Nanobody mutants against a beta-microseminoprotein-like protein

The target is a beta-microseminoprotein-like protein from Comatulida, possibly a single domain of it.

Target sequence: MQPLIHIFFLLSVAEFTTSSNCWFSKGPCVNGKKEYRVGGRWRVRYDDHCEDCTCVKSGFACCPIPYPVDIPKSCAAIFDDKKCKYHVVRRDKPCIPCSRPVSYIG

Starting nanobody, numbered sequentially along the chain: EVQLVESGGGLVQPGGSLRLSCAASDYISSFRSMGWYRQAPGKGREFVAAIIGGGLPLYADSVKGRFTISRDNSKNTVYLQMNSLRAEDTAVYYCAARRFSAGPEYYWGQGTQVTVSS

The two are predicted to dock like this:
């Protein structure tokens, strides 16, 4: 395993998202009962977002997948937890995609 | 430890409205996600709506267009405005929250009953 590569990837991800939403846990790299070695990656699924986690020497870091920000009041976000994707749609007609560009963070 | 206290449940006729409140014992701006789940008798707990990140509202398909989630940071409270209520909306509604810094664990309220009688 290349600790420099894994540290570099983690630092790159953390630098892109340091202002936002990553969190870190000291201790063993676990997701429920499953244990990971340094460099292991896994995804945690919630009903309203997903996180990508990476095991490093001192613990693991989890960052949210990119999510929409600054959406117009005329639009709303719907989350597909099976695909870990957001769909930004018109609030008055949710079957129609939002007509304005939407920015993502992450 | 965070405490979540729901209020605003009750009995309402089909087509009616209710507004649920969830007051938190800590600043709600510290939560990655705060929102609502519901559980009807004999069914699993189902996602309803949440506010994530810096204030993005999200909805389940079954309630979009009828329910509106909002928050008031000064009162540490999240609201669920429920309009055009149907019998299928009958459930215990639970407030749920997850912190930015605490990992994957949810805090849960004790629930408030919503009954839509036809």
């Amino acid at each position: 395993m290349q600790p420099l590569i894994h540290i570099f990837f983690l630092l790159s991800v953390a630098e892109f998202t340091t202002s936002s939403n990553c969190w870190f846990s000291k201790g063993p790299c676990v997701n429920g009962k499953k244990e990971y070695r340094v460099g292991g990656r896994w995804r945690v699924r919630y009903d309203d977002h997903c996180e990508d986690c990476t095991c490093v020497k001192s613990g693991f870091a989890c960052c949210p997948i990119p999510y929409p920000v600054d959406i117009p009041k005329s639009c709303a976000a719907i989350f597909d937890d099976k695909k870990c994707k957001y769909h930004v749609v018109r609030r008055d007609k949710p079957c129609i995609p939002c007509s304005r560009p939407v920015s993502y963070i992450g | 430890e965070v405490q979540l206290v729901e209020s605003g449940g009750g009995l309402v006729q089909p087509g009616g409205s209710l507004r649920l409140s969830c007051a938190a014992s800590d600043y709600i701006s510290s939560f990655r996600s705060m929102g609502w789940y519901r559980q009807a008798p004999g069914k699993g707990r189902e996602f309803v709506a949440a506010i994530i990140g810096g204030g993005l509202p999200l909805y389940a398909d079954s309630v979009k267009g009828r329910f509106t989630i909002s928050r008031d940071n000064s009162k540490n409270t999240v609201y669920l405005q429920m309009n055009s209520l149907r019998a299928e909306d009958t459930a215990v509604y639970y407030c749920a929250a997850r912190r930015f810094s605490a990992g994957p664990e949810y805090y849960w309220g004790q629930g408030t009953q919503v009954t839509v009688s036809s």

All structures and binding changes here are computed predictions, not measurements.

Mutant 1. The binder takes alanine in place of Leu56 and leucine in place of Tyr59, both in CDR2, and tyrosine in place of Arg98 in CDR3. The starting design has no reliable placement, so the old contacts are unknown. The replacements are predicted to be unfavorable for binding. The mutant has no reliable placement either, leaving the loss unexplained, and the start remains the running best.

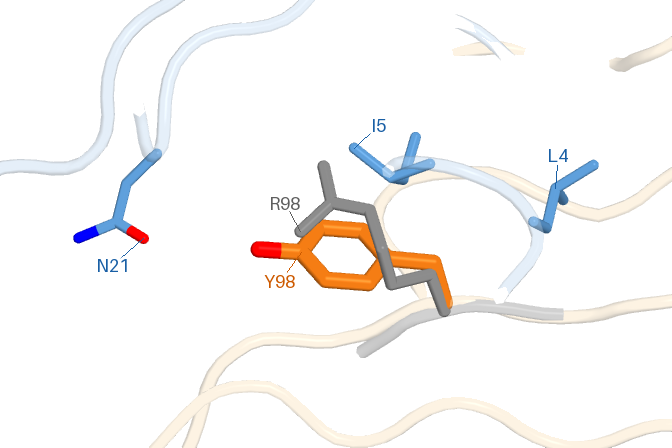
Tyrosine in place of Arg98 near target Leu4, Ile5 and Asn21, with the old binder overlaid on the new pose (old side chain gray, new orange, target blue). Only one of the repeated predictions is pictured each time, with dashes for its possible hydrogen bonds; the text counts only contacts that most of the models share.

Mutant 2. Isoleucine goes in place of Leu58 in CDR2 and serine in place of Ala102 in CDR3, again with the old contacts unknown. Introducing them greatly raises the binder's predicted affinity. A defined complex appears, with Ile58 against target Asp48 and Tyr86 and Ser102 grazing target Trp23. Isoleucine's branch near the backbone may suit this spot, though neither replacement is tested alone. Both carry forward.

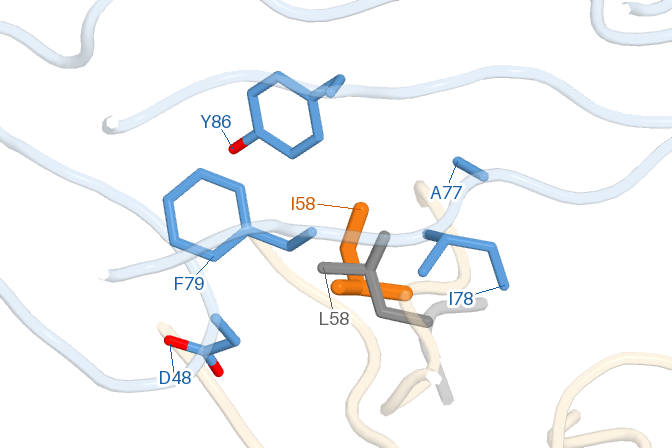
Isoleucine in place of Leu58, with target Asp48, Ala77, Ile78, Phe79 and Tyr86.

Mutant 3. The replacements are isoleucine in place of Gly53 in CDR2 and, in CDR3, tyrosine in place of Phe100 and glycine in place of Ser101. Gly53 brushes target Tyr67, the Phe100 backbone hydrogen-bonds to target Trp23, and Ser101 skims that tryptophan. Relative to the running best, the modelled interaction is stronger. Ile53 reaches target Asn21, Pro64 and Tyr67, Tyr100 rests on Trp23, and Gly101 stays in faint contact. Added nonpolar packing plausibly helps, and all three are kept.

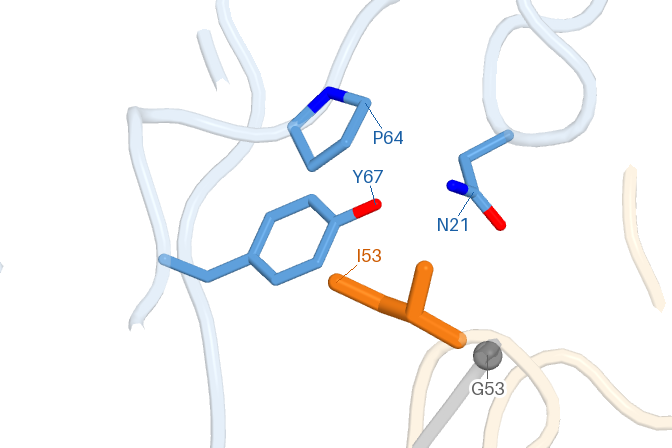
Isoleucine in place of Gly53, with target Asn21, Pro64 and Tyr67.

Mutant 4. Isoleucine goes in place of Arg32 in CDR1 and valine in place of Arg98. Arg32 forms a salt bridge with target Glu51. Arg98 forms one with target Asp48, hydrogen-bonds to target His49 and lies against target Tyr46. Verdict: a large predicted loss. The mutant has no dependable position, probably because neither nonpolar side chain can pair with an acid. The running best stays.

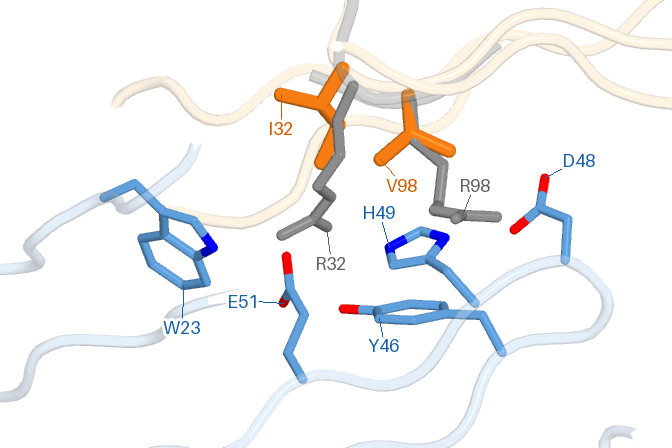
Isoleucine in place of Arg32 and valine in place of Arg98, overlaid on the earlier pose with target Trp23, Tyr46, Asp48, His49 and Glu51.

Mutant 5. The binder takes lysine in place of Ile58, which now contacts target Asp48, Phe79 and Tyr86, and phenylalanine in place of Tyr100, which contacts target Trp23. The pair is predicted to be highly unfavorable for binding and is dropped. The binder shifts: Lys58 bonds to target Asp81 and the backbone of target Asp47, while Phe100 moves to target Asn21 and Tyr67. The new contacts apparently cannot make up for the lost aromatic packing and the broken salt bridge from Arg32 to target Glu51.

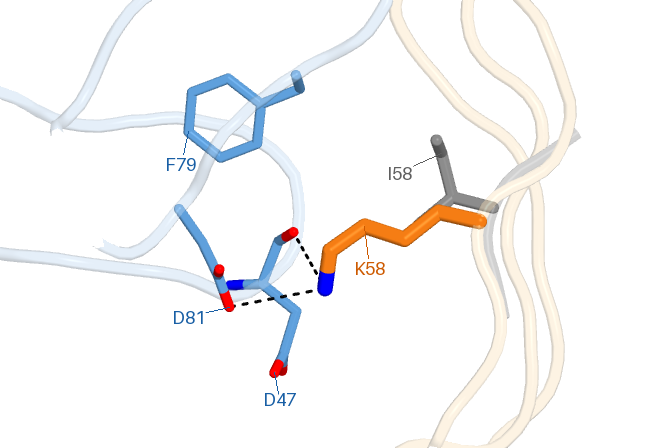
Lysine in place of Ile58 near target Asp47, Phe79 and Asp81, with the old binder overlaid on the new pose.

Mutant 6. Lysine goes in place of Ile53, which meets target Asn21, Pro64 and Tyr67, and threonine in place of Ile58, which meets target Asp48, Phe79 and Tyr86. Introducing them sharply lowers predicted affinity, and both are discarded. No settled complex emerges. Threonine keeps isoleucine's branching but is smaller and polar, and lysine adds a charge, so both ring-lined sites probably lose nonpolar cover.

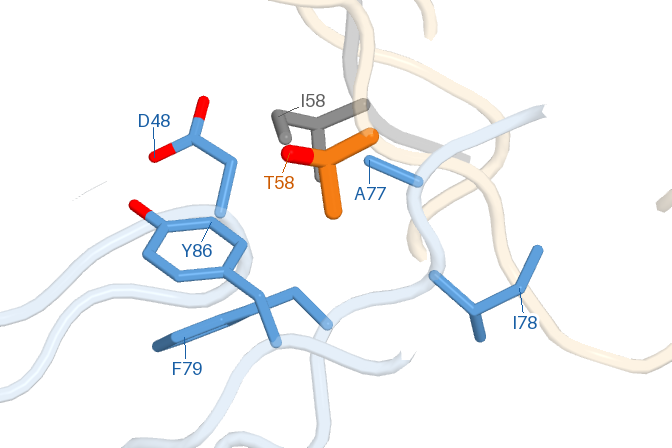
Threonine in place of Ile58, overlaid on the earlier pose with target Asp48, Ala77, Ile78, Phe79 and Tyr86.

Mutant 7. The binder takes tryptophan in place of Arg32 and histidine in place of Arg98, the partners of target Glu51 and Asp48 respectively. Relative to the running best, which stays, the computed interaction is much weaker. Both new rings contact target His49, Trp32 also reaches target Pro64, and binder Tyr100 picks up a hydrogen bond to Glu51. Both salt bridges are gone, however, suggesting that ring packing is a poor substitute for charge pairing here.

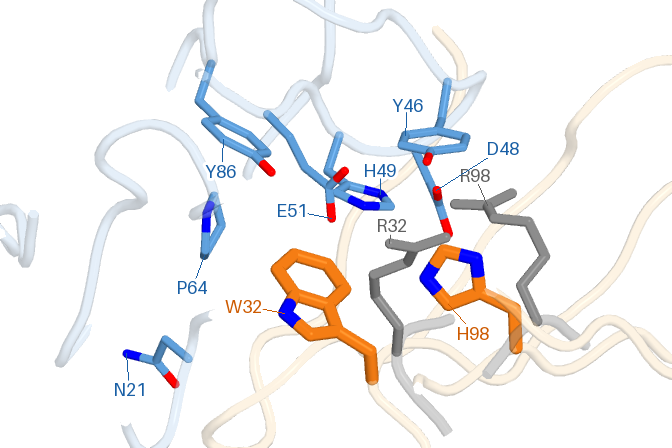
Tryptophan in place of Arg32 and histidine in place of Arg98, with target Asn21, Tyr46, Asp48, His49, Glu51, Pro64 and Tyr86.

Mutant 8. Aspartate goes in place of both Ile53, which lies against target Asn21, Pro64 and Tyr67, and Gly101, which grazes target Trp23. Verdict: a predicted loss. Asp53 keeps only Asn21, Asp101 finds no steady partner, and binder Thr68 loses its hydrogen bond to target Arg91. Short acids likely cover the rings poorly and may be repelled by the target's own acids. Neither is kept.

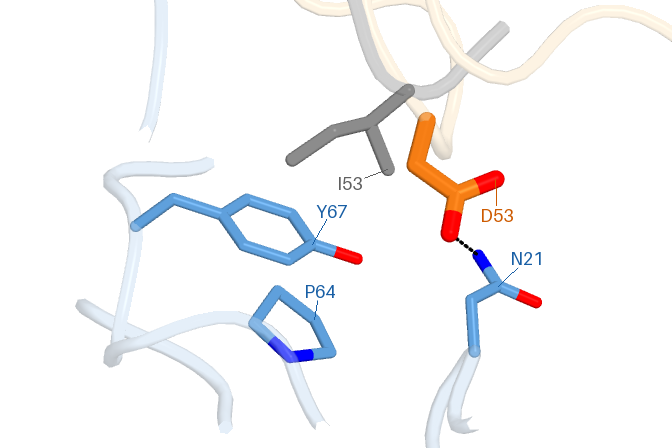
Aspartate in place of Ile53, with target Asn21, Pro64 and Tyr67.

Mutant 9. The binder takes leucine in place of Ile53, still against target Asn21, Pro64 and Tyr67, and leucine in place of Ser102, which now has no steady contact. The pair is predicted to be favorable for binding. Leu53 retains Pro64 and Tyr67, Leu102 settles against target Trp23 and Phe60, and the Gly101 backbone gains a hydrogen bond to target Tyr46. Covering the aromatic patch is a likely benefit, though the leucines cannot be credited separately. This becomes the running best.

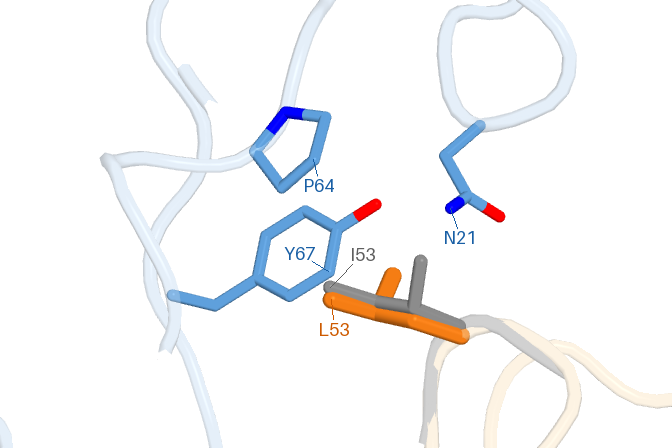
Leucine in place of Ile53, with target Asn21, Pro64 and Tyr67.

Mutant 10. Leucine goes in place of Ala50 in CDR2 and glutamine in place of Arg98. Ala50 sits against target Asp48, and Arg98 engages target Tyr46, Asp48 and His49. Introducing the pair greatly lowers expected affinity, so it is set aside. The binder's position becomes uncertain. Leucine may crowd Asp48 just as neutral glutamine deprives it of a countercharge.

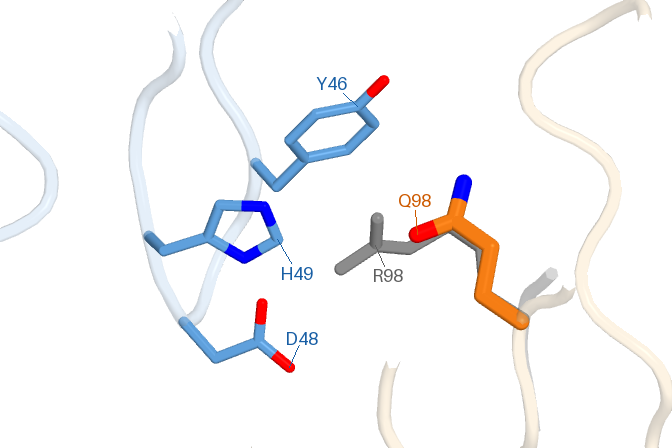
Glutamine in place of Arg98, overlaid on the earlier pose with target Tyr46, Asp48 and His49.

Mutant 11. The replacements are aspartate in place of Ala50, histidine in place of Gly101 and leucine in place of Tyr106 in CDR3. Ala50 contacts target Asp48, the Gly101 backbone bonds to target Tyr46, and Tyr106 brushes that tyrosine. Relative to the running best, the predicted interaction is far weaker, and none is kept. With no reliable complex, the cause is uncertain, but Asp50 would put like charges together and histidine could restrict the loop.

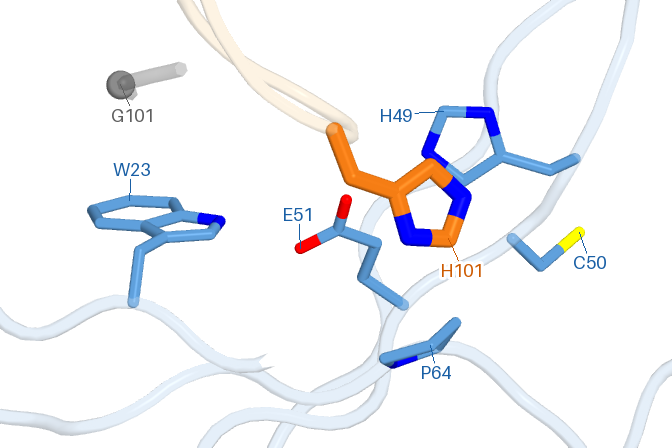
Histidine in place of Gly101, overlaid on the earlier pose with target Trp23, His49, Cys50, Glu51 and Pro64.

Mutant 12. Phenylalanine goes in place of Tyr59 and glutamine in place of Gly103 in CDR3. Tyr59 rests on target Ala76, pairs backbone to backbone with target Ala77 and Phe79, and hydrogen-bonds to target Arg91. Gly103 skims target Tyr46. Verdict: predicted to be about neutral. Phe59 keeps the packing and backbone pairing, while Gln103 grazes target Gly32. Arg91 loses its bonds to binder positions 59 and 68 but gains one to the backbone of binder Phe67. The tyrosine hydroxyl thus seems dispensable, and the running best stays.

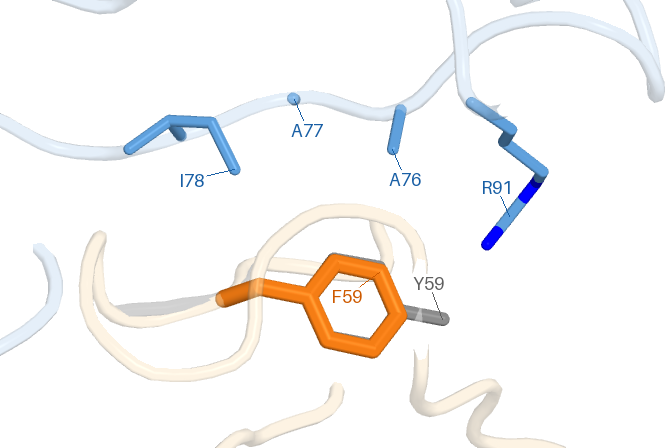
Phenylalanine in place of Tyr59, with target Ala76, Ala77, Ile78 and Arg91.

Mutant 13. The binder takes arginine in place of Leu53, which covers target Pro64 and Tyr67, and leucine in place of Ile58, which meets target Asp48, Phe79 and Tyr86. The pair is predicted to be strongly unfavorable for binding and is dropped. Both positions keep their partners, Arg53 adding target Asn21 and Leu58 adding target Ala77 and Ile78. Those contacts do not explain the loss, but nearby ones suggest a poorer fit: binder Ala50 leaves target Asp48, Ile52 leaves target His49, and Arg32 leaves the Asn21 backbone.

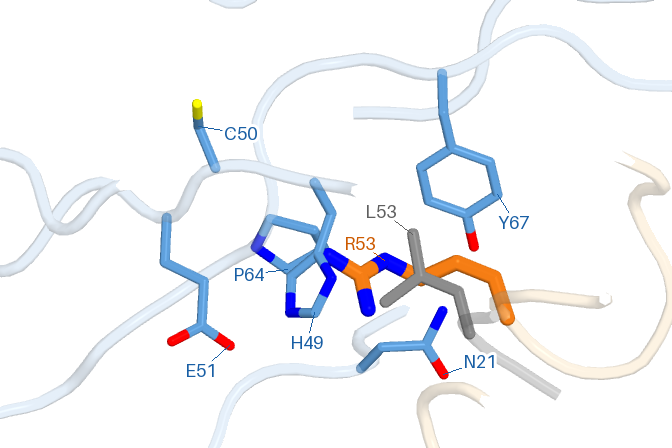
Arginine in place of Leu53, with target Asn21, His49, Cys50, Glu51, Pro64 and Tyr67.

Mutant 14. Valine goes in place of Tyr59, which engages target Ala76, Ala77, Phe79 and Arg91, and alanine in place of Arg98, which engages target Tyr46, Asp48 and His49. Introducing them steeply lowers modelled affinity, and neither carries forward. No trustworthy placement remains. Valine could in principle keep the backbone pairing, so the missing ring, the missing charge or both may be responsible.

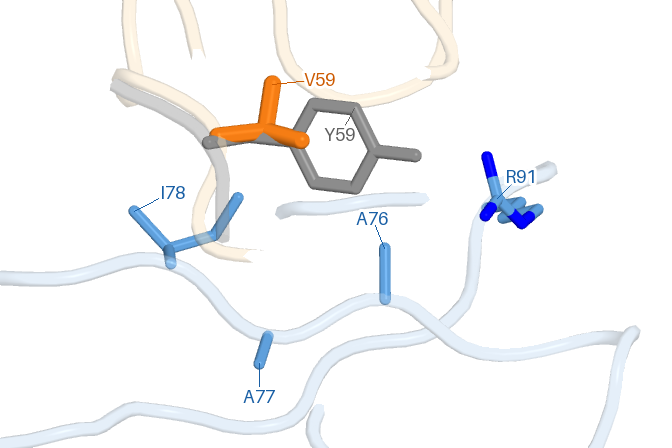
Valine in place of Tyr59, overlaid on the earlier pose with target Ala76, Ala77, Ile78 and Arg91.

Mutant 15. The binder takes arginine in place of Ile58 and glutamine in place of Arg98. Both old residues contact target Asp48, Ile58 by packing and Arg98 by a salt bridge. Relative to the running best, which stays, the predicted interaction is much weaker. The complex is poorly defined. Moving the positive charge evidently does not preserve its role, and arginine may fit badly beside target Phe79 and Tyr86.

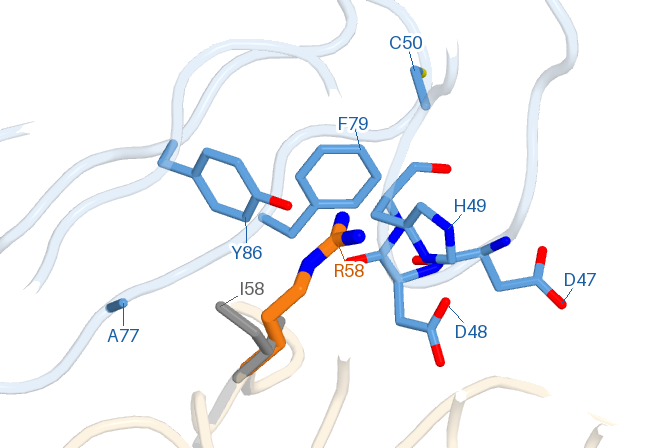
Arginine in place of Ile58, overlaid on the earlier pose with target Asp47, Asp48, His49, Cys50, Ala77, Phe79 and Tyr86.

Mutant 16. Valine goes in place of Gly54, a CDR2 residue with no steady contact, and serine in place of Arg98, the partner of target Tyr46, Asp48 and His49. Verdict: a large predicted loss. The binder finds no clear position, and both replacements are discarded. Serine lacks arginine's reach and charge, and valine may also strain the CDR2 turn.

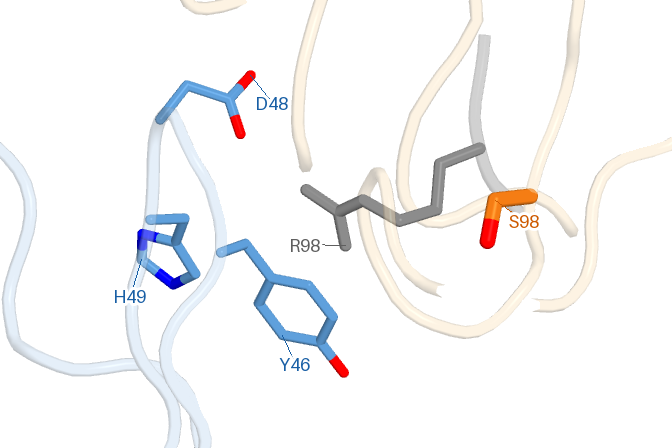
Serine in place of Arg98, with target Tyr46, Asp48 and His49.

Mutant 17. Isoleucine goes in place of both Leu53, which covers target Pro64 and Tyr67, and Pro57 in CDR2, which grazes target Ala77. The pair is predicted to be very unfavorable for binding and is not kept. Ile53 adds target Asn21 and Ile57 still only grazes Ala77, but binder Ile52 leaves target His49, Tyr59 loses its backbone bond to target Phe79, and Thr68 its bond to target Arg91. Since Ile53 served in an earlier running best, losing proline's rigidity is the likelier cause.

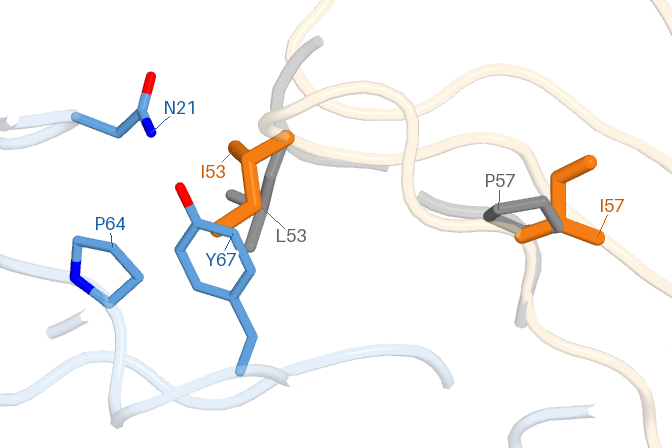
Isoleucine in place of Leu53 and Pro57, with target Asn21, Pro64 and Tyr67.

Mutant 18. The replacements are glycine in place of Leu53, proline in place of Gly101 and serine in place of Leu102. Leu53 covers target Pro64 and Tyr67, the Gly101 backbone bonds to target Tyr46, and Leu102 covers target Trp23 and Phe60. Introducing them greatly lowers predicted affinity, and the running best stays. Gly53 and Ser102 merely brush Tyr67 and Trp23 respectively. Pro101 meets Trp23, but the Tyr46 bond is gone and binder Tyr100 leaves Trp23. Uncovering both nonpolar patches probably contributes to the loss.

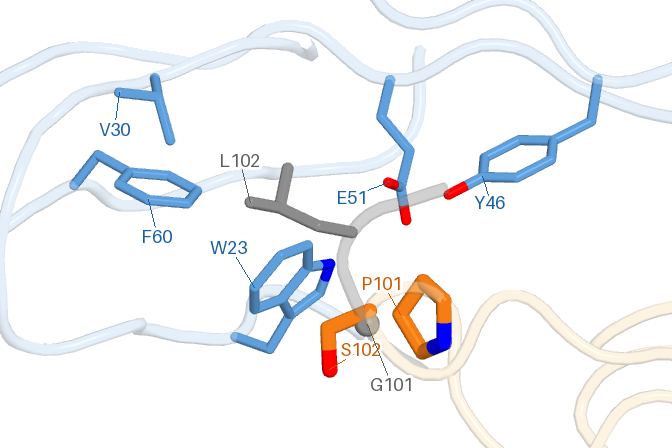
Serine in place of Leu102 and proline in place of Gly101, with target Trp23, Val30, Tyr46, Glu51 and Phe60.

The best design overall is mutant 9, which differs from the start by Leu53, Ile58, Tyr100, Gly101 and Leu102. Its interface is confidently modelled, and its predicted binding is far stronger than the start's.

Final sequence: EVQLVESGGGLVQPGGSLRLSCAASDYISSFRSMGWYRQAPGKGREFVAAIILGGLPIYADSVKGRFTISRDNSKNTVYLQMNSLRAEDTAVYYCAARRYGLGPEYYWGQGTQVTVSS

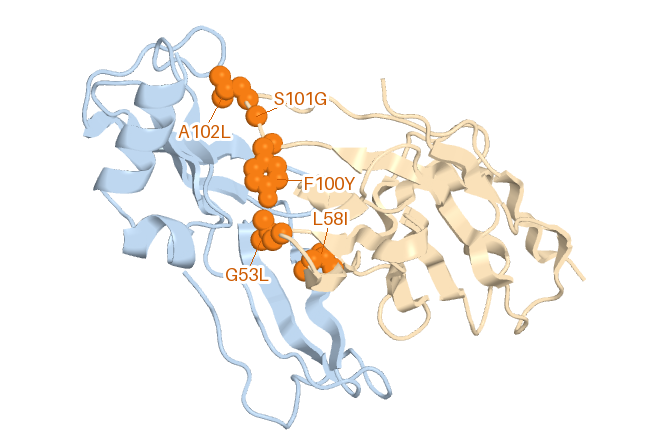
The whole final complex, with the target pale blue, the binder pale orange and the side chains that differ from the start as orange spheres.

Against this target, the predictions favor charge pairing flanked by nonpolar packing. Binder Arg98 pairs with target Asp48 and Arg32 with target Glu51. Every mutant lacking Arg98 fares worse, though each has other replacements too. Binder Ser33, Tyr37, Phe47, Ala50 and Ile52 also surround the target's Asp47 to His49 loop, and position 50 appears best left small and uncharged.

In CDR2, the predictions favor leucine or isoleucine at 53 against target Pro64 and Tyr67, proline at 57, and specifically isoleucine at 58 against target Phe79 and Tyr86. Either tyrosine or phenylalanine suits 59, whose backbone pairs with the target strand at Ala77 and Phe79. In CDR3, they favor Tyr100 and Leu102 over the patch formed by target Trp23 and Phe60, with flexible Gly101 between them. They disfavor charges at 53 or 58, added acids at the interface, and giving up the arginines' salt bridges for extra packing.